The target is a SnoaL-like domain-containing protein from Streptosporangiaceae: MSDYWSIKRRLAEAINNHDLHRVLEAFSPDAVVVSPSGVAEGREQIAWLYEQTFKSFPDYHLTTWFEAVGCQAPMMVEWTATGTHLGPLLLPDGRELQATGRPITIRGTCASFVEDGRIKTHREYYDQLELYTQLGMCLTEAGRAAA

The starting design is a 72-residue minibinder: SLADELRKKQPDLFSQVVNMFRNARRSGASPELQEVVRQMAKSLLVRRGIPLADANELIDQLADYVEENPDE

Co-folded model of the target and the binder:
Amino acid sequence: MSDYWSIKRRLAEAINNHDLHRVLEAFSPDAVVVSPSGVAEGREQIAWLYEQTFKSFPDYHLTTWFEAVGCQAPMMVEWTATGTHLGPLLLPDGRELQATGRPITIRGTCASFVEDGRIKTHREYYDQLELYTQLGMCLTEAGRAAA
Amino acid sequence: SLADELRKKQPDLFSQVVNMFRNARRSGASPELQEVVRQMAKSLLVRRGIPLADANELIDQLADYVEENPDE
Repeated sequence: MSDYWSIKRRLAEAINNHDLHRVLEAFSPDAVVVSPSGVAEGREQIAWLYEQTFKSFPDYHLTTWFEAVGCQAPMMVEWTATGTHLGPLLLPDGRELQATGRPITIRGTCASFVEDGRIKTHREYYDQLELYTQLGMCLTEAGRAAA
Repeated sequence: SLADELRKKQPDLFSQVVNMFRNARRSGASPELQEVVRQMAKSLLVRRGIPLADANELIDQLADYVEENPDE
């Protein structure tokens, strides 16, 4: 029980230090991350996912509530992330949004399955619309973009 | 192929992924960024209920399709 929480606390600390090496150590070599921003299989792809985040938001900061869920696998955590959009950010349509200088505050949840002291499966859930509207974007109708 | 089946059965999803790849290539995305775009497209497929193994195959087939058909 406490081993799961210590792993998540170490991961959160690594993320907040922008220490990619320590972030990857929290994951097993064949871990899978599924998030609205991507699916990453293995540490190499996981590294690319976090590198993109740190490039887009060089002051990215994560606050986690380790008390939000029970102590059994999968481990559930509620979080708040803050940052300033100071680098290129990949949009859901494959284009890059150049730095806007705008701050973000987003909330989400994650579920983690831990094996042998490392995260094997990690699933992120957050509202992409909340993120992009804070960056000055708005919802538009799919398939009608040419209008 | 899985891509042919996707095009027949879910043409909007097929177009969404193809457009993601085309937009990234047209903007001159680096190989690193192209890989991140592939990860993002895979998330879209998986969230639509496609098993991960099939999503991986689809991503490869759709990337090849865009390479062979660069026109919009």

The site spans the target's strand and loop from S35 to E41, a helix bearing Q45, W48, L49 and Q52, and the stretch from L90 to E96. The binder meets it mainly with helix 3, flanked by helices 2 and 4. All structures and binding effects here are computed estimates, untested by experiment.

## Round 1: positions 23 and 32

Scoring N23→S/E32→Q predicts much poorer binding. Binder N23 hydrogen-bonds to the backbone of target D93 and rests against G94 and R95, while binder E32 only grazes target K55. Serine may be too short to reach that backbone, but the variant has no reliable pose to check.

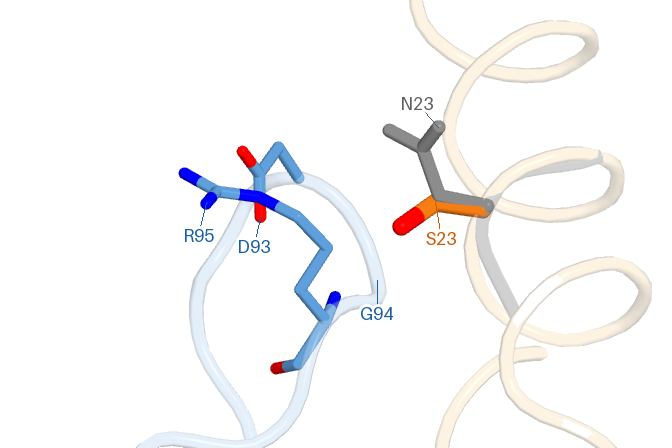
N23→S overlaid on the earlier pose near target D93, G94 and R95, with the old side chain gray, the new one orange and target residues blue. Each close-up shows one of several predicted models, with close polar atoms joined by dashes; the text follows the consensus of the predictions, so the two can differ.

## Round 2: positions 33, 42 and 72

L33→A/K42→E/E72→D is predicted to reduce affinity sharply. Binder L33 lies against target L90 and E96, K42 forms a salt bridge with target E41, and E72 makes no lasting contact. The variant cannot be placed reliably; charge repulsion and lost packing are both plausible causes.

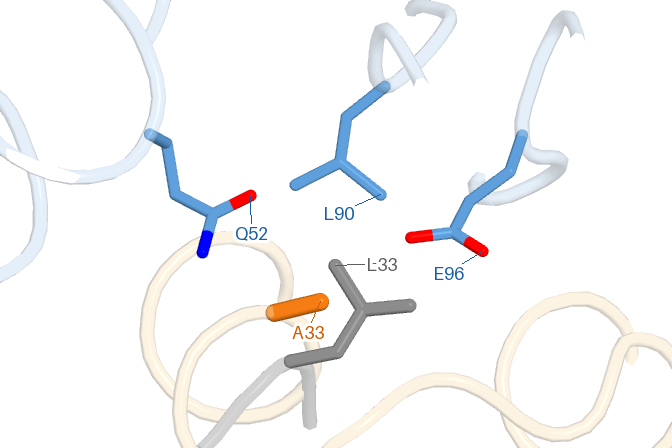
L33→A with target Q52, L90 and E96.

## Round 3: positions 36 and 52

For V36→F/L52→G, the predicted call is far weaker binding. Binder V36 touches target L90, and L52 touches target E41. Glycine removes a side chain and can loosen a helix, while phenylalanine adds bulk. With the pose uncertain, their effects cannot be separated.

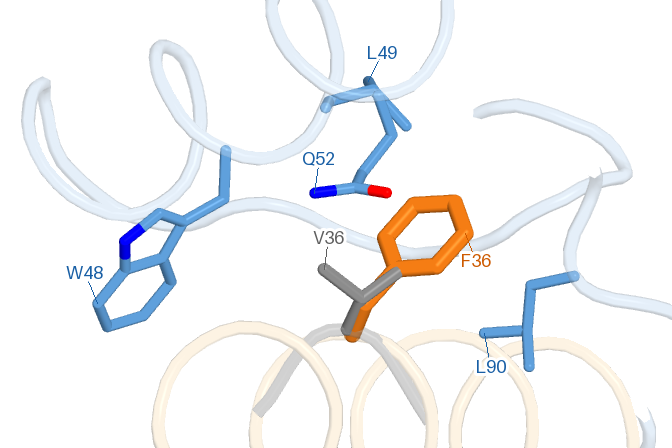
V36→F with target W48, L49, Q52 and L90.

## Round 4: position 56

Modelling N56→L suggests much poorer binding. Binder N56 hydrogen-bonds to target E41, which leucine's side chain cannot do. No dependable pose emerges, but this lone mutation suggests that the carboxylate needs its polar partner.

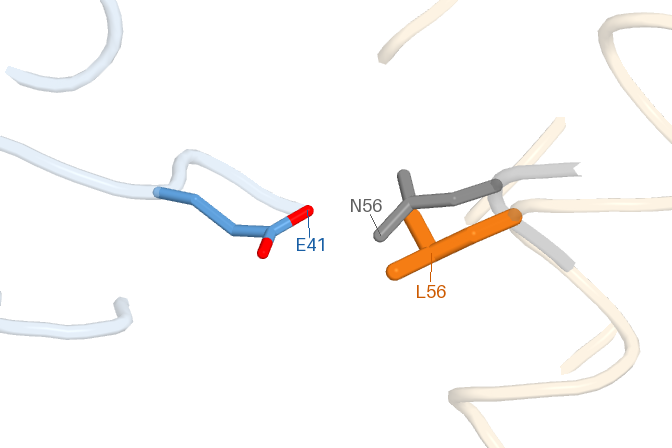
N56→L with target E41.

## Round 5: positions 33 and 40

L33→M/M40→I is expected to cut affinity steeply relative to the running best. Binder M40 nestles among target S37, L90, L91 and P92, with L33 also on L90. Branched isoleucine may fit poorly where flexible methionine sits, though the pose is unresolved and either mutation could contribute.

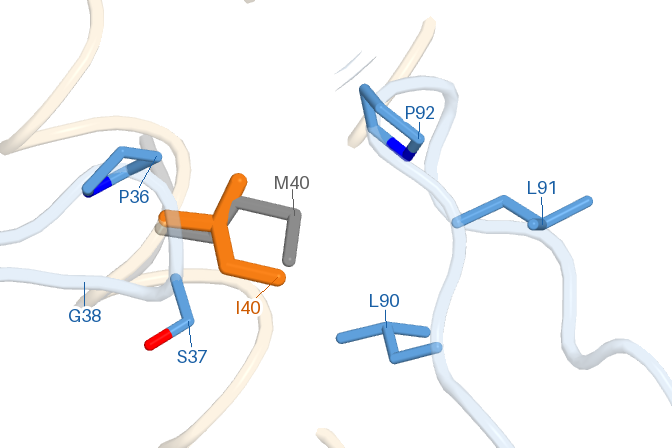
M40→I with target P36, S37, G38, L90, L91 and P92.

## Round 6: position 42

The prediction for K42→D is a large loss of binding. Binder K42 lies along target V39 and pairs with E41. Aspartate is shorter and oppositely charged, so it probably replaces attraction with repulsion. The modelled complex is too uncertain to show this.

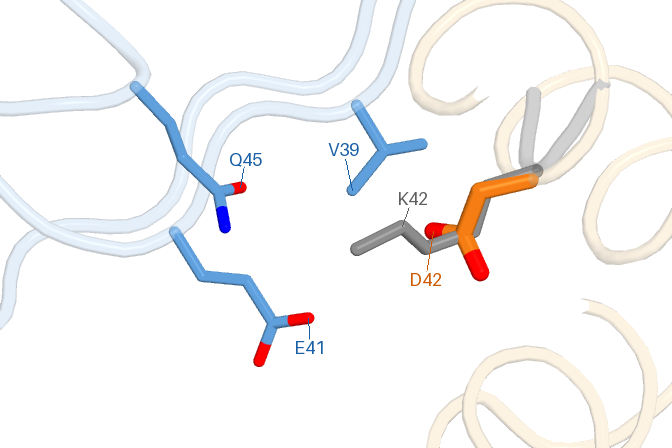
K42→D overlaid on the earlier pose, with target V39, E41 and Q45.

## Round 7: positions 33 and 35

Scoring L33→V/E35→Q predicts better binding, and both mutations carry forward. Binder V33 keeps target L90 but no longer packs against E96 in this model. Q35 rests on target W48, as E35 did. Shedding a negative charge beside that ring may help, but the contacts do not explain the gain or single out either mutation.

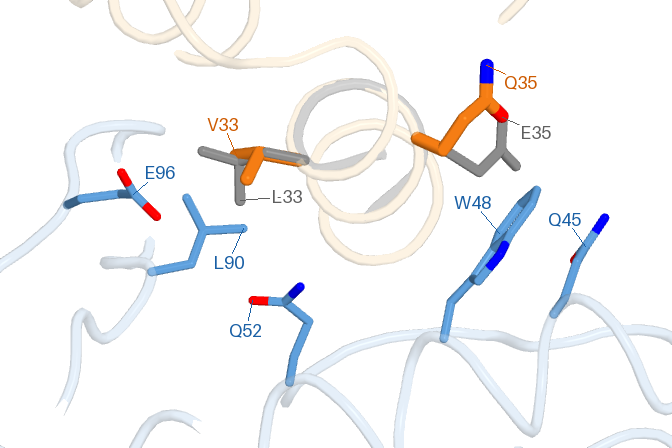
L33→V/E35→Q with target Q45, W48, Q52, L90 and E96.

## Round 8: positions 24, 39 and 52

Against the new running best, A24→G/Q39→E/L52→T is predicted to reduce affinity greatly. Binder A24 skims target G94, and L52 contacts target E41. Binder Q39 hydrogen-bonds to the backbones of target V39 and Q45. An acid there, a trimmed position 52 or a loosened helix 2 could each hurt, and no credible pose distinguishes them.

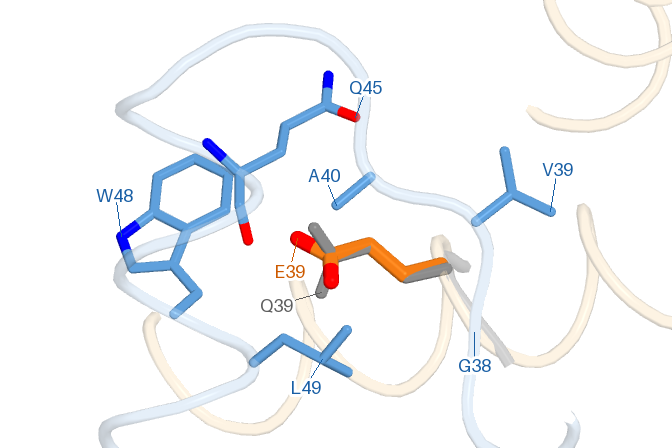
Q39→E with target G38, V39, A40, Q45, W48 and L49.

## Round 9: position 24

A24→Y draws a prediction of weaker binding. Like alanine, tyrosine only brushes target G94, and binder M20 loses its contact with target P92. The ring seems to add nothing useful and may nudge helix 2.

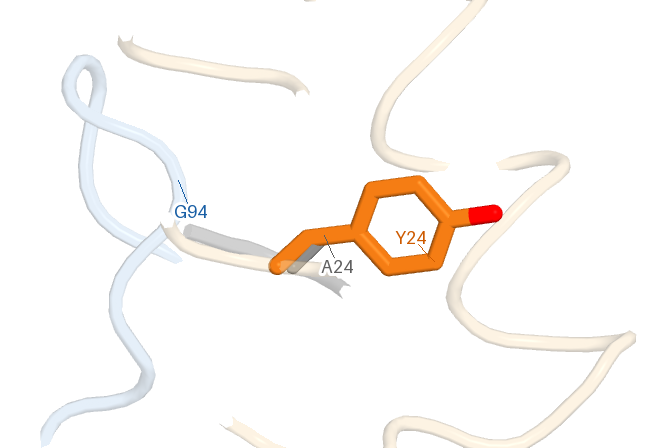
A24→Y with target G94.

## Round 10: positions 36 and 42

Modelling V36→E/K42→H suggests far poorer binding, with no trustworthy pose. Binder V36 now touches target Q52 and L90, so glutamate would put a charge beside a greasy side chain. Histidine, shorter than lysine and mostly neutral, would probably give up the salt bridge to target E41.

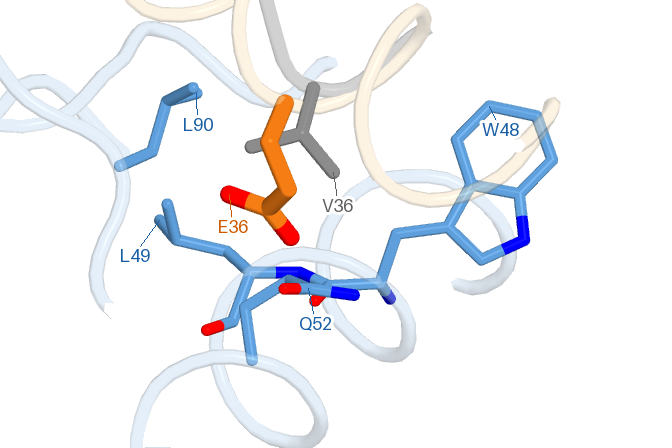
V36→E overlaid on the earlier pose, with target W48, L49, Q52 and L90.

## Round 11: position 36

V36→F alone is predicted to enhance affinity, and it joins the running best. Phenylalanine keeps target Q52 and trades L90 for W48, while binder N23 slips off target G94. Reaching the tryptophan plausibly explains the gain. This casts suspicion on L52→G in round 3, although the background has since changed.

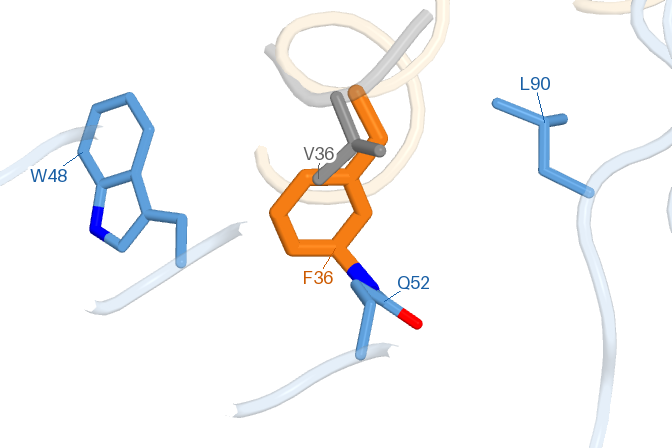
V36→F with target W48, Q52 and L90.

## Round 12: positions 37, 42 and 47

The predicted call on V37→A/K42→R/R47→D is much weaker binding. Binder V37 packs against target L90, K42 pairs with E41, and R47 leans on P36. Arginine preserves the charge at 42, but the other mutations shorten contacting side chains. Without a settled pose, arginine's own effect is unknown.

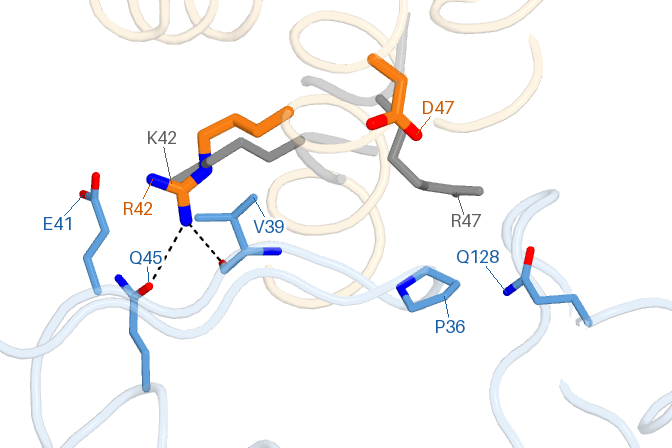
K42→R/R47→D with target P36, V39, E41, Q45 and Q128.

## Round 13: positions 24, 47 and 56

Scoring A24→M/R47→E/N56→A predicts a steep drop in binding. Binder M24 still just grazes target G94. E47 loses arginine's contact with target P36, and A56 loses the hydrogen bond to target E41. Both losses could matter, and the second echoes round 4.

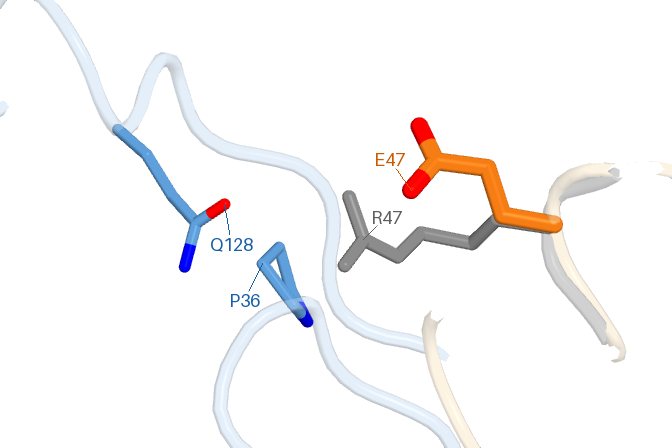
R47→E with target P36 and Q128.

## Round 14: position 52

L52→V is expected to reduce affinity heavily. Valine no longer reaches target E41, and binder K42 loses its salt bridge there. Binder Q39 also drops a hydrogen bond to target V39, and V33 loses a contact it had regained with E96, although N23 recovers G94. Leucine's length appears to steady the wider interface.

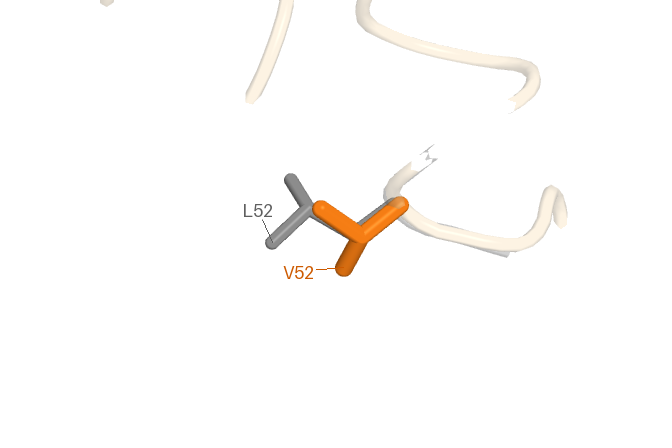
L52→V with the old binder overlaid on the new pose and no target residue close enough to draw.

## Round 15: positions 36, 39 and 59

For F36→L/Q39→L/I59→V, the prediction is far stronger binding, and all three carry forward. Binder L36 keeps target W48 and Q52. L39 retains the backbone-to-backbone hydrogen bond with target V39 and exchanges glutamine's polar contacts for packing against Q45, W48 and L49. Position 59 has no stable contact before or after, and binder M20 loses target P92. The new hydrophobic packing is the likeliest explanation, though no variant isolates it.

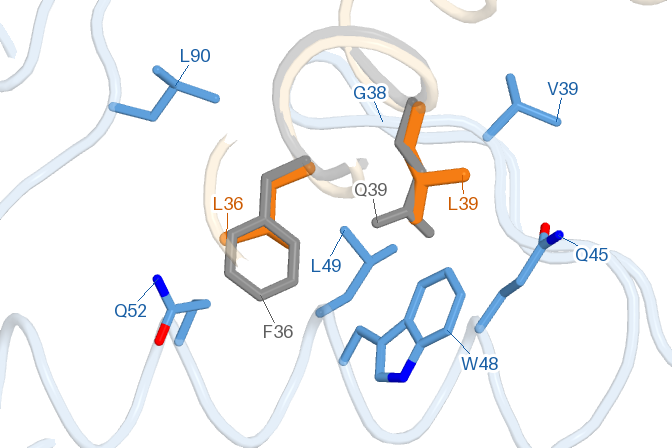
Q39→L/F36→L with target G38, V39, Q45, W48, L49, Q52 and L90.

## Round 16: position 36

Modelling L36→A suggests poorer binding. Alanine still touches target Q52 but loses W48, and a new hydrogen bond from binder K42 to target Q45 apparently cannot compensate. As in round 11, reaching the tryptophan seems to pay.

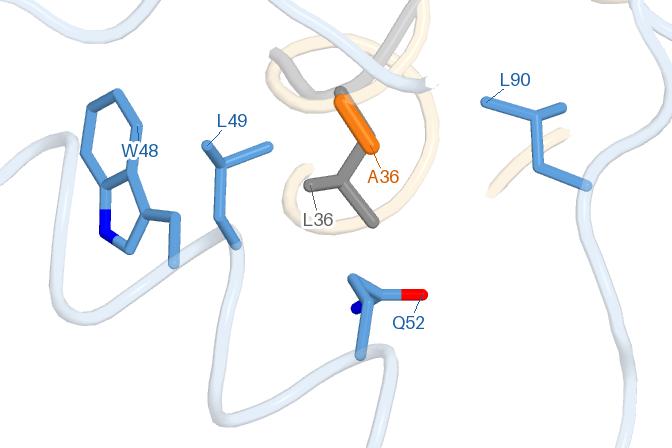
L36→A with target W48, L49, Q52 and L90.

## What this target wants

The best design overall comes from round 15 and carries L33→V/E35→Q/V36→L/Q39→L/I59→V. It has a confidently modelled interface and is predicted to bind far better than the start: SLADELRKKQPDLFSQVVNMFRNARRSGASPEVQQLVRLMAKSLLVRRGIPLADANELVDQLADYVEENPDE

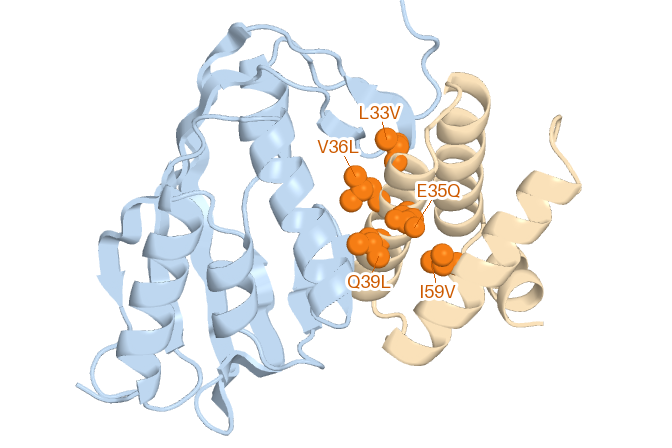
The final complex, with the target pale blue, the binder pale orange and side chains that differ from the start shown as orange spheres.

The predictions favor hydrophobic side chains on the target's helix: leucine or phenylalanine at binder position 36, long enough to reach W48, and leucine at 39 against Q45, W48 and L49. Neutral Q35 alongside them and V33 near target E96 are favored as a pair.

Around target E41, they favor keeping the binder's positive K42, full-length L52 and hydrogen-bonding N56. An acid at 42, valine at 52 or leucine at 56 each brings a large predicted loss alone. Alanine at 36 and tyrosine at 24 are also disfavored, though less severely.

The remaining support is less well isolated. Binder V37 and M40 supply nonpolar packing on target L90, while N23, S43 and R47 hydrogen-bond to the backbones of target D93, S35 and P36, respectively. S43 is never varied and the others change only in combination, so keeping them is the cautious choice.